Mutations in a minibinder against a Bacillota anti-sigma factor antagonist

The starting design was a 90-residue minibinder that laid three helices against an anti-sigma factor antagonist from Bacillota. All structures and binding outcomes described here came from computational prediction, and none was measured.

Target sequence: MLEIENNCGESASCLKLIGELDISTVEKFRASIEKVPETIAEVDLDFSGLEFVDSTGIGSLVQVMNQMKAQDKKVMVKGISKEIYEVFVRLGIPELMGQGHFECSGN

Starting binder sequence: SFSRYAKRAFRDAEAGADLFLKLINHAIYLREQGEEEAANRVLRPLLEILSDEEFRRSLFSRLPPEKVRMLEERLEIVEELIREERERSQ

This is the structural model for those sequences.
């Protein structure tokens, strides 16, 4: 189950993912990204409500981040739990995508 | 823990293999574009994970032979690229 809350500001969209990003929910995630207006220059992906991500979900995130970069949009993954971030690090994802695109939960 | 989370995250072996192939191919492309140092920083952790005998056996035993061959071919390329870098630093 995945719920996505979209809170559009003046120059940025924030999509908060709540629940699980996996093979059964990646289509919902991809559809939400397609709805982001072309005029938005910055997209925040708020992972603070995300409880689980599988390999399909990870692959979809990488694809979305690459699509955003190709559109010259600034993308940030925020609120990611330490457990999920450790998996990303071991997969080389922050090195591949740019470490500055990830902010862990906490202050 | 990572180990427990990884078992659940890679429960679908083919999806896991596809993710590894995607990440490896992306890093190899970076290297071909002249970003060798950045590519190697991605490739080393991937090689470390896939060199873990327990994880590798668990993943590969659940894959069709074609997917295993694709991963093995990519791993041979990665091992050679890292060996070449090490030899140049002498």
């Amino acid at each position: 189950m995945l719920e996505i809350e979209n809170n559009c500001g003046e120059s940025a969209s924030c999509l908060k993912l709540i629940g699980e990003l996996d093979i059964s929910t990646v289509e919902k995630f991809r559809a939400s990204i397609e709805k982001v207006p072309e005029t938005i220059a910055e997209v925040d992906l708020d992972f603070s409500g995300l409880e689980f991500v599988d390999s399909t979900g990870i692959g979809s995130l990488v694809q979305v981040m690459n699509q955003m970069k190709a559109q010259d949009k600034k993308v940030m993954v925020k609120g990611i739990s330490k457990e999920i971030y450790e998996v990303f690090v071991r997969l080389g994802i922050p090195e591949l995508m740019g470490q500055g695109h990830f902010e862990c939960s906490g202050n | 823990s990572f180990s427990r989370y990884a078992k659940r995250a890679f429960r679908d072996a083919e999806a896991g293999a596809d993710l590894f192939l995607k990440l490896i191919n992306h890093a190899i492309y970076l290297r071909e574009q002249g970003e060798e140092e950045a590519a190697n920083r991605v490739l080393r952790p991937l090689l470390e994970i896939l060199s873990d005998e327990e994880f590798r056996r668990s993943l590969f035993s659940r894959l069709p032979p074609e997917k295993v061959r694709m991963l093995e071919e990519r791993l041979e390329i990665v091992e050679e690229l890292i060996r070449e870098e090490r030899e140049r630093s002498q």

The binder's first helix reached from the target's Glu20 and Phe52 across to Val87, Arg90 and Leu91. Its second ran past the target's Ser55, Ile58, Leu91 and Leu96, and its third covered the stretch from Arg90 to Leu96. Every mutation was made in the binder, and each variant was built on and compared with the best design so far.

The first variant, p.Tyr5Phe, removed the hydroxyl from a helix 1 tyrosine that lay against the target's Phe52, Glu83, Ile84 and Val87 and hydrogen bonded to the backbone of Val53. Predicted affinity was lower. The phenylalanine kept only the Val87 contact, which suggested that the hydroxyl's bond had held the ring in place against its other neighbours.

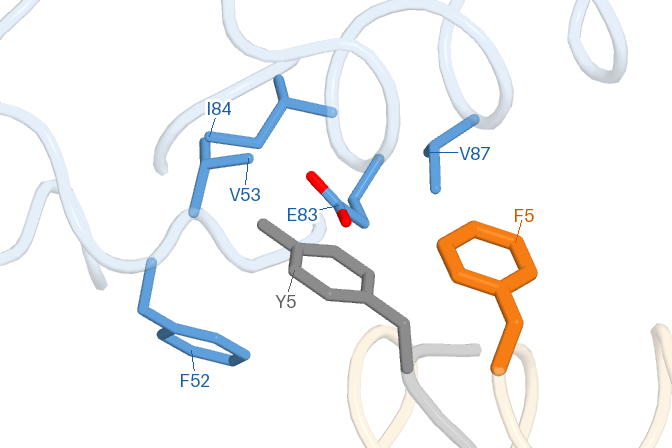
The p.Tyr5Phe site with the target's Phe52, Val53, Glu83, Ile84 and Val87, showing the old side chain in gray, the new one in orange and target residues in blue. Each close-up shows one of several predicted models, with close polar atoms joined by dashes; some don't hold up in repeat predictions, and the text doesn't count them.

In helix 2, p.His26Val replaced a histidine that rested on the target's Leu96. Computed binding went down sharply, and the variant could not be placed reliably on the target. With no contacts to inspect, one possible explanation was that valine was too short to span the gap and, branching at its beta carbon, sat poorly in a helix.

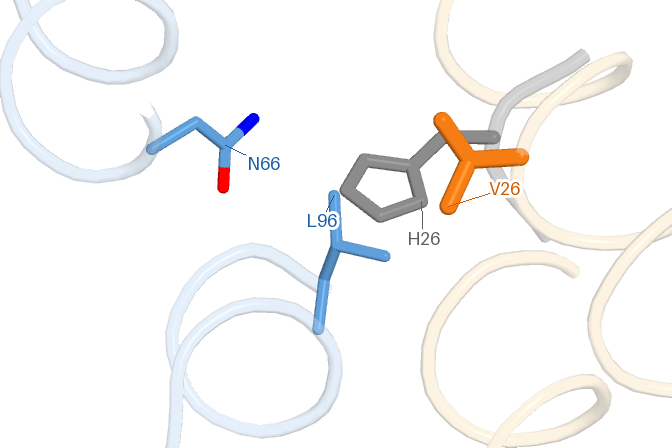
The p.His26Val variant laid onto the earlier design's pose, near the target's Asn66 and Leu96.

The mutation p.Phe10Gln put a polar amide in place of a helix 1 ring that touched the target's Ser55 and Leu91. The variant was far inferior by the score, and its position on the target was uncertain. Glutamine probably could not supply the broad nonpolar surface that phenylalanine offered to Leu91.

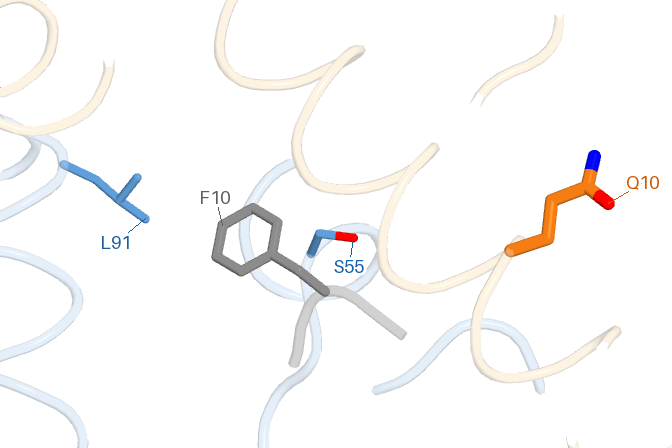
The p.Phe10Gln variant laid onto the earlier design's pose, beside the target's Ser55 and Leu91.

Next, p.Leu23Thr changed a helix 2 leucine that only grazed the target's Leu91, Ile93 and Leu96. The modelled interaction got weaker. Yet the threonine hydrogen bonded to the backbone of Leu91 and sat against Leu91, Gly92 and Leu96, so the contacts did not explain the result. A small, polar, beta-branched residue may have suited this greasy stretch of helix less well.

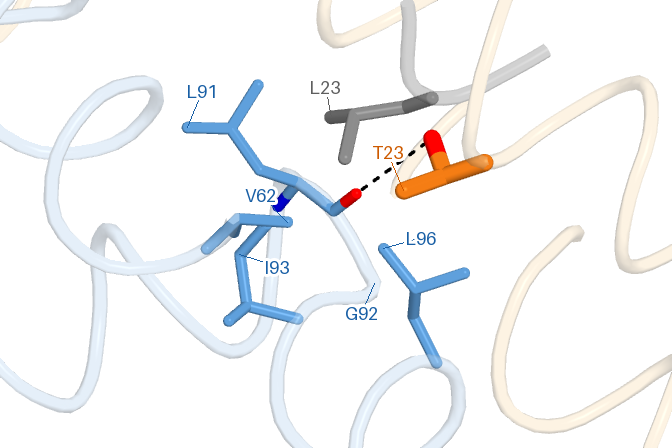
The p.Leu23Thr site with the target's Val62, Leu91, Gly92, Ile93 and Leu96.

The neighbouring mutation p.Lys22Glu reversed the charge of a lysine that had only slight contact with the target's Gly59. Computed binding went up, and this became the best design so far. The glutamate merely brushed the target's Val62 and Gln63, but the binder's Leu23 settled against Leu96 and its Val42 against Gly92. The benefit may have come from this closer seating, since the glutamate made no strong contact itself.

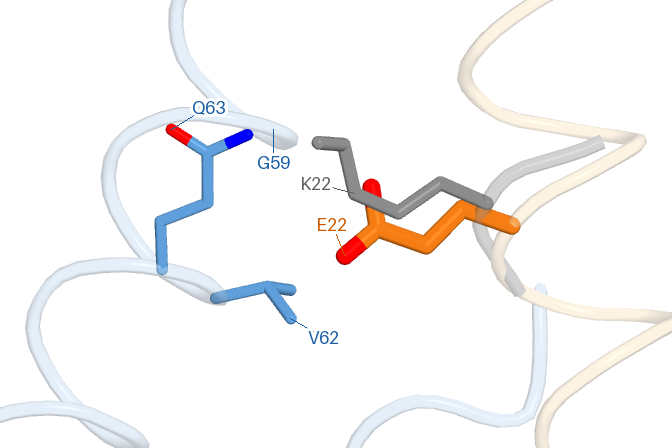
The p.Lys22Glu site with the target's Gly59, Val62 and Gln63.

One variant combined p.Ala38Met and p.Arg41Gly in helix 3. The alanine had lain just within reach of the target's Glu95, while the arginine leaned on that residue and formed a salt bridge with it. Predicted affinity was essentially unchanged, and the pair was not kept. Both new residues only skimmed Glu95. The binder's Ile49 gained contact with Leu91, while its Leu23 lost Leu91 and Leu96 and its Val42 lost Gly92. The salt bridge seemed dispensable, although compensation by the methionine could not be excluded.

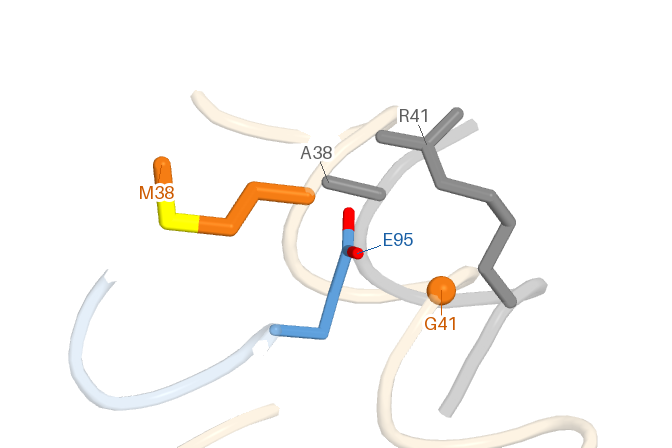
The p.Ala38Met and p.Arg41Gly sites with the target's Glu95.

With p.Gly16Leu, a side chain was added to a helix 2 glycine whose backbone hydrogen bonded to the target's Ser55. This was expected to reduce affinity greatly. The bond disappeared and the leucine hardly met Ser55. The binder's Phe10, Phe20 and Leu23 lost their contacts with Ser55, Leu91 and Leu96 respectively, though its Ala9 gained Phe52 and its Phe10 gained Val87. The added bulk probably stopped the helix from approaching closely.

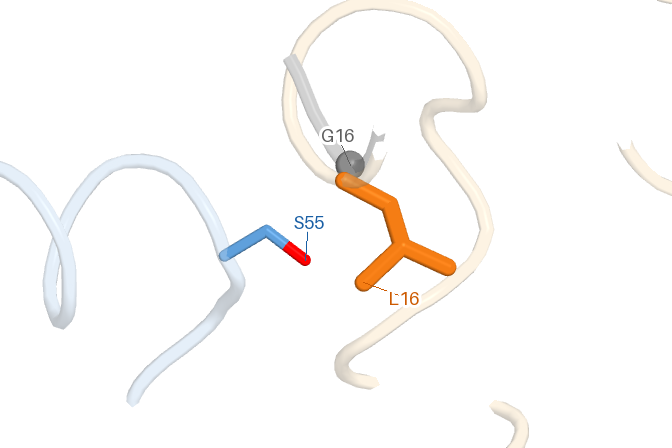
The p.Gly16Leu site with the target's Ser55.

The mutation p.Val42Ile added one carbon to a helix 3 valine nestled against the target's Gly92, Glu95 and Leu96. The modelled interaction became much weaker. The isoleucine retained only Glu95, and the binder's Leu19 and Leu46 came away from Ser55 and Leu91. New contacts formed elsewhere, from the binder's Asp12 to the target's Ile23 and Thr56 and from its Ala15 to Thr56. This pattern suggested that a snug site had been overfilled, tilting the binder.

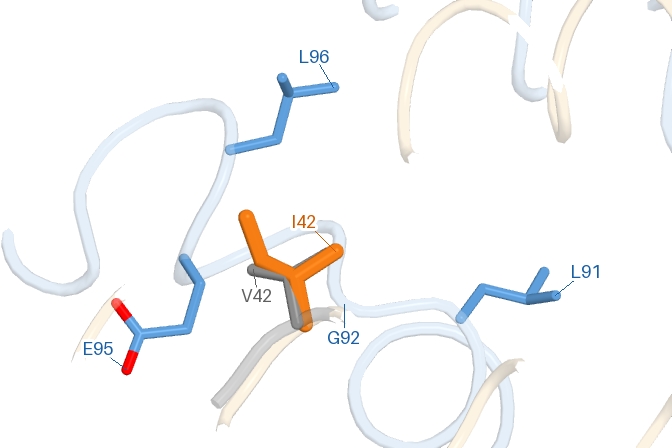
The p.Val42Ile site with the target's Leu91, Gly92, Glu95 and Leu96.

In p.Tyr5Glu, an acid replaced the tyrosine, which in the best design so far touched the target's Phe52, Glu83 and Val87 and bonded to the Val53 backbone. Predicted affinity was far lower, and no dependable binding arrangement emerged. Glutamate lacked the ring and would have brought a negative charge near Glu83, either of which could have been costly.

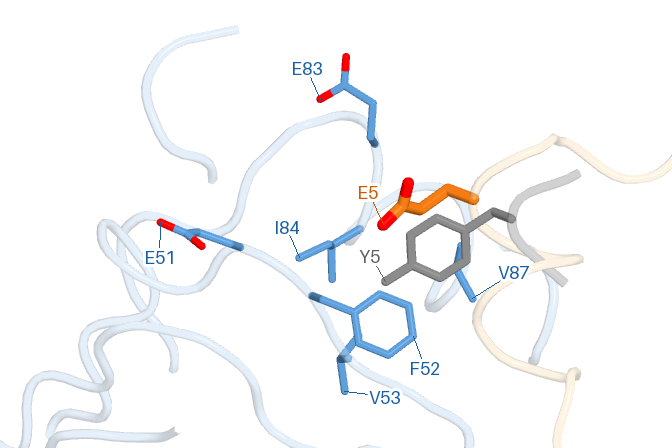
The p.Tyr5Glu site with the target's Glu51, Phe52, Val53, Glu83, Ile84 and Val87.

The mutation p.Leu23Ile moved the branch point of a leucine that now rested on the target's Leu91 and Leu96. Computed binding fell steeply. The isoleucine made only glancing contact with Leu91, Ile93 and Leu96. The binder's Val42 lost Gly92 and its Leu46 lost Leu91, while its Pro45 picked up Gly92. Both threonine and isoleucine branch at the beta carbon, so leucine's shape appeared to matter beyond its hydrophobicity.

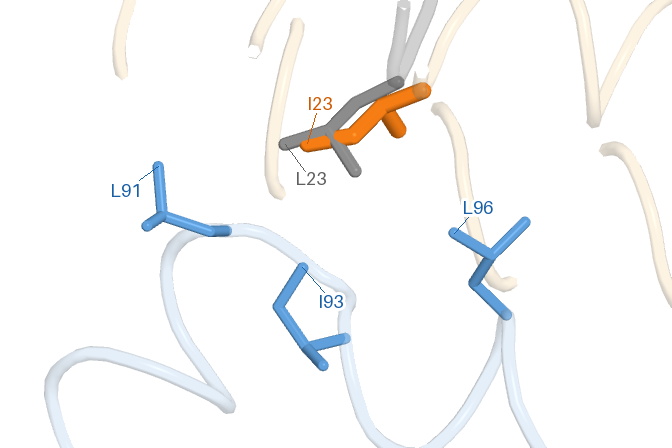
The p.Leu23Ile site with the target's Leu91, Ile93 and Leu96.

Another variant, p.His26Gln, exchanged the histidine lying on the target's Leu96 for a flexible amide. It was superior by the score and became the best design so far. The glutamine kept the Leu96 contact and added a hydrogen bond to the target's Asn66. The binder's Ile49 also regained Leu91, although its Leu23 lost Leu96. Glutamine apparently offered both the reach and the polar tip that valine lacked.

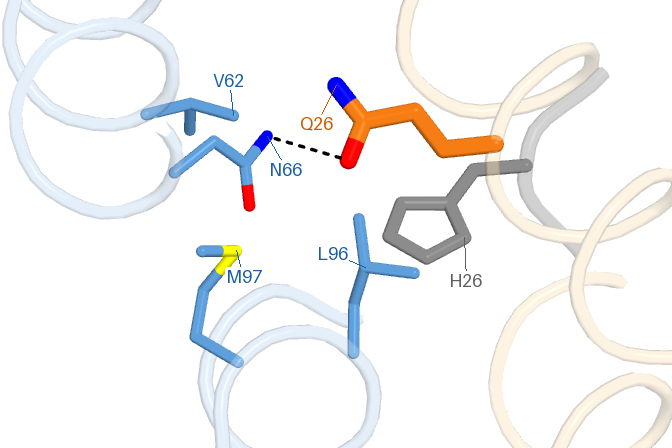
The p.His26Gln site with the target's Val62, Asn66, Leu96 and Met97.

The mutations p.Phe2Leu and p.Leu19Val shrank two side chains at once. The phenylalanine in helix 1 had covered the target's Val87 and Arg90, and the leucine in helix 2 its Ser55 and Ile58. Together they were expected to reduce affinity substantially. The binder's new Leu2 reached only Arg90 and its Val19 only Ser55. Each had lost a hydrophobic partner, a likely cause, but their shares could not be separated.

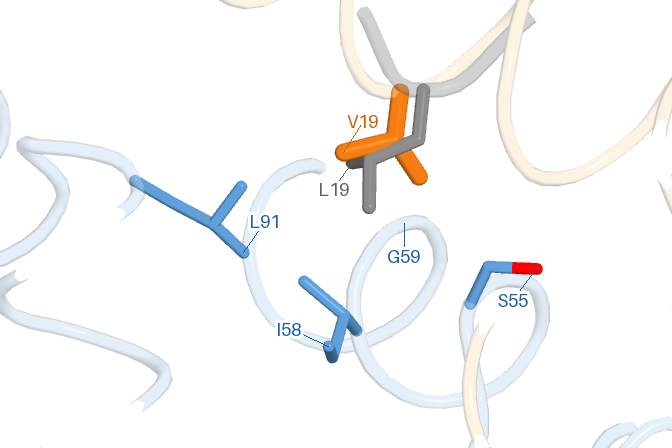
The p.Leu19Val site with the target's Ser55, Ile58, Gly59 and Leu91.

Then p.Ser3Lys was paired with p.Ile49Leu. The serine in helix 1 had no consistent target contact, whereas the isoleucine in helix 3 lay against the target's Arg90 and Leu91. Predicted affinity was higher, and both mutations were carried forward. The lysine also stayed clear of the target, and the leucine touched Arg90 and Leu91 only lightly, leaving the gain unexplained by contacts. Both new residues generally favor helices more than the old ones, which may have helped, but neither was tested alone.

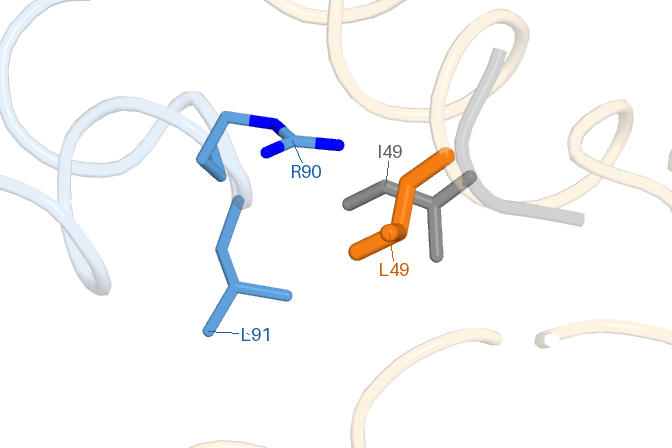
The p.Ile49Leu site with the target's Arg90 and Leu91.

Helix 1 next received p.Phe2Tyr and p.Arg8Leu. The phenylalanine had touched the target's Val87 and Arg90, and the arginine had lain on Phe52 and formed a salt bridge with Glu20. The modelled interaction weakened. The tyrosine hydrogen bonded to Arg90 and met Glu86 but left Val87, while the leucine kept only Phe52. The binder's Tyr5 traded its Glu83 contact for one with Val53, and its Ala9 lost a backbone hydrogen bond to Ser55. Either the missing salt bridge or the shifted ring could have been responsible.

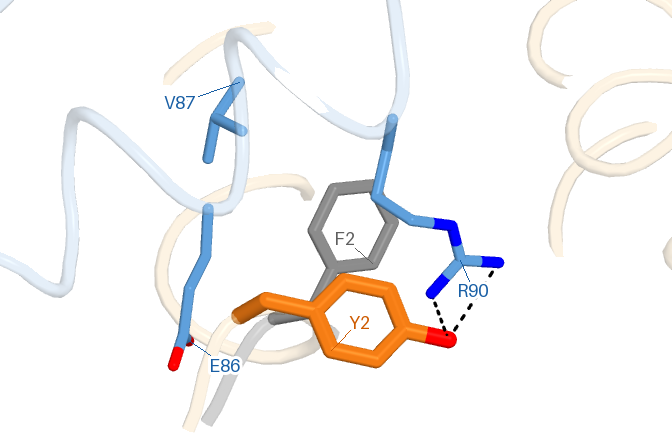
The p.Phe2Tyr site with the target's Glu86, Val87 and Arg90.

The mutation p.Leu49Arg introduced a charge where leucine had lightly touched the target's Arg90 and Leu91. The variant was inferior by the score. The new arginine lay close to Arg90, and repulsion between the two positive charges was the likely reason.

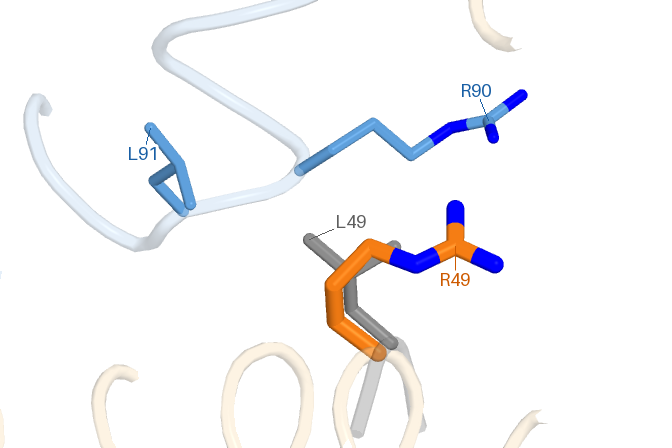
The p.Leu49Arg site with the target's Arg90 and Leu91.

With p.Glu22Asn, a neutral amide replaced a glutamate that by then had no lasting target contact. Computed binding stayed about level, and the glutamate was retained. The asparagine just grazed the target's Val62. This suggested that the earlier gain at this position owed more to removing lysine than to adding a negative charge.

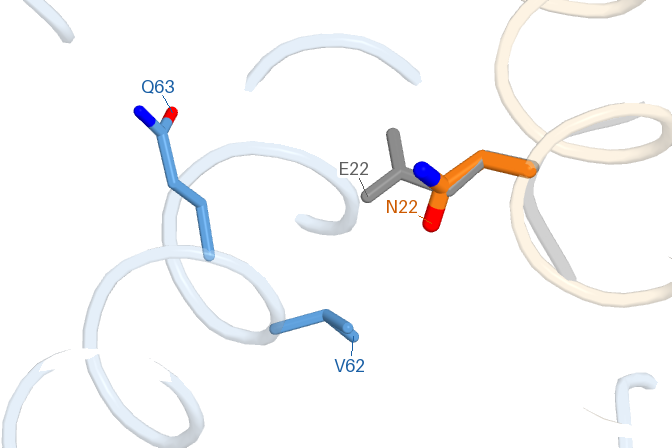
The p.Glu22Asn site with the target's Val62 and Gln63.

The best design overall carried p.Ser3Lys, p.Lys22Glu, p.His26Gln and p.Ile49Leu. Its predicted affinity was far higher than that of the starting design, and its interface was modelled with confidence.

Final binder sequence: SFKRYAKRAFRDAEAGADLFLELINQAIYLREQGEEEAANRVLRPLLELLSDEEFRRSLFSRLPPEKVRMLEERLEIVEELIREERERSQ

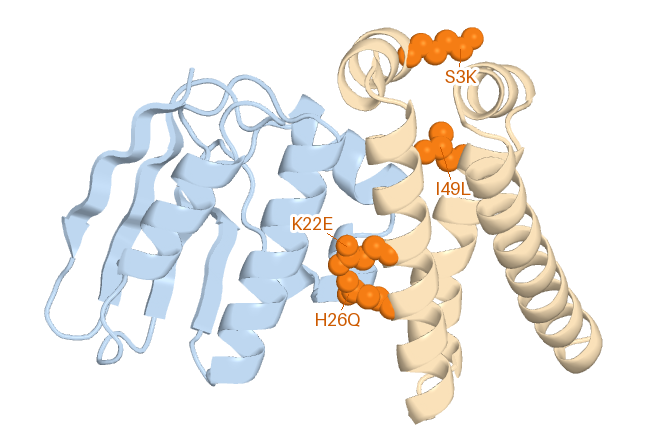
The whole final complex, with the target in pale blue, the binder in pale orange and the side chains that differ from the start as orange spheres.

For this target, the predictions favored a closely fitted hydrophobic cover over Leu91 and its neighbours, supplied by the binder's Phe10, Phe20, Leu23, Val42 and Leu46. They favored Tyr5, with both ring and hydroxyl, beside the target's Phe52 and Val53, and Gly16 to leave room for the target's Ser55. A long polar side chain, the binder's Gln26, suited the gap between Leu96 and Asn66. The binder's Phe2, Arg8 and Leu19 also appeared worth keeping, though the evidence came only from paired mutations.

At the binder's edge, glutamate or asparagine was preferred to lysine at position 22, and the salt bridge to the target's Glu95 seemed optional. The predictions argued against extra bulk at binder positions 16 and 42, beta-branched residues at 23 and 26, loss of the rings at 5 and 10, and a positive charge at 49 facing the target's Arg90.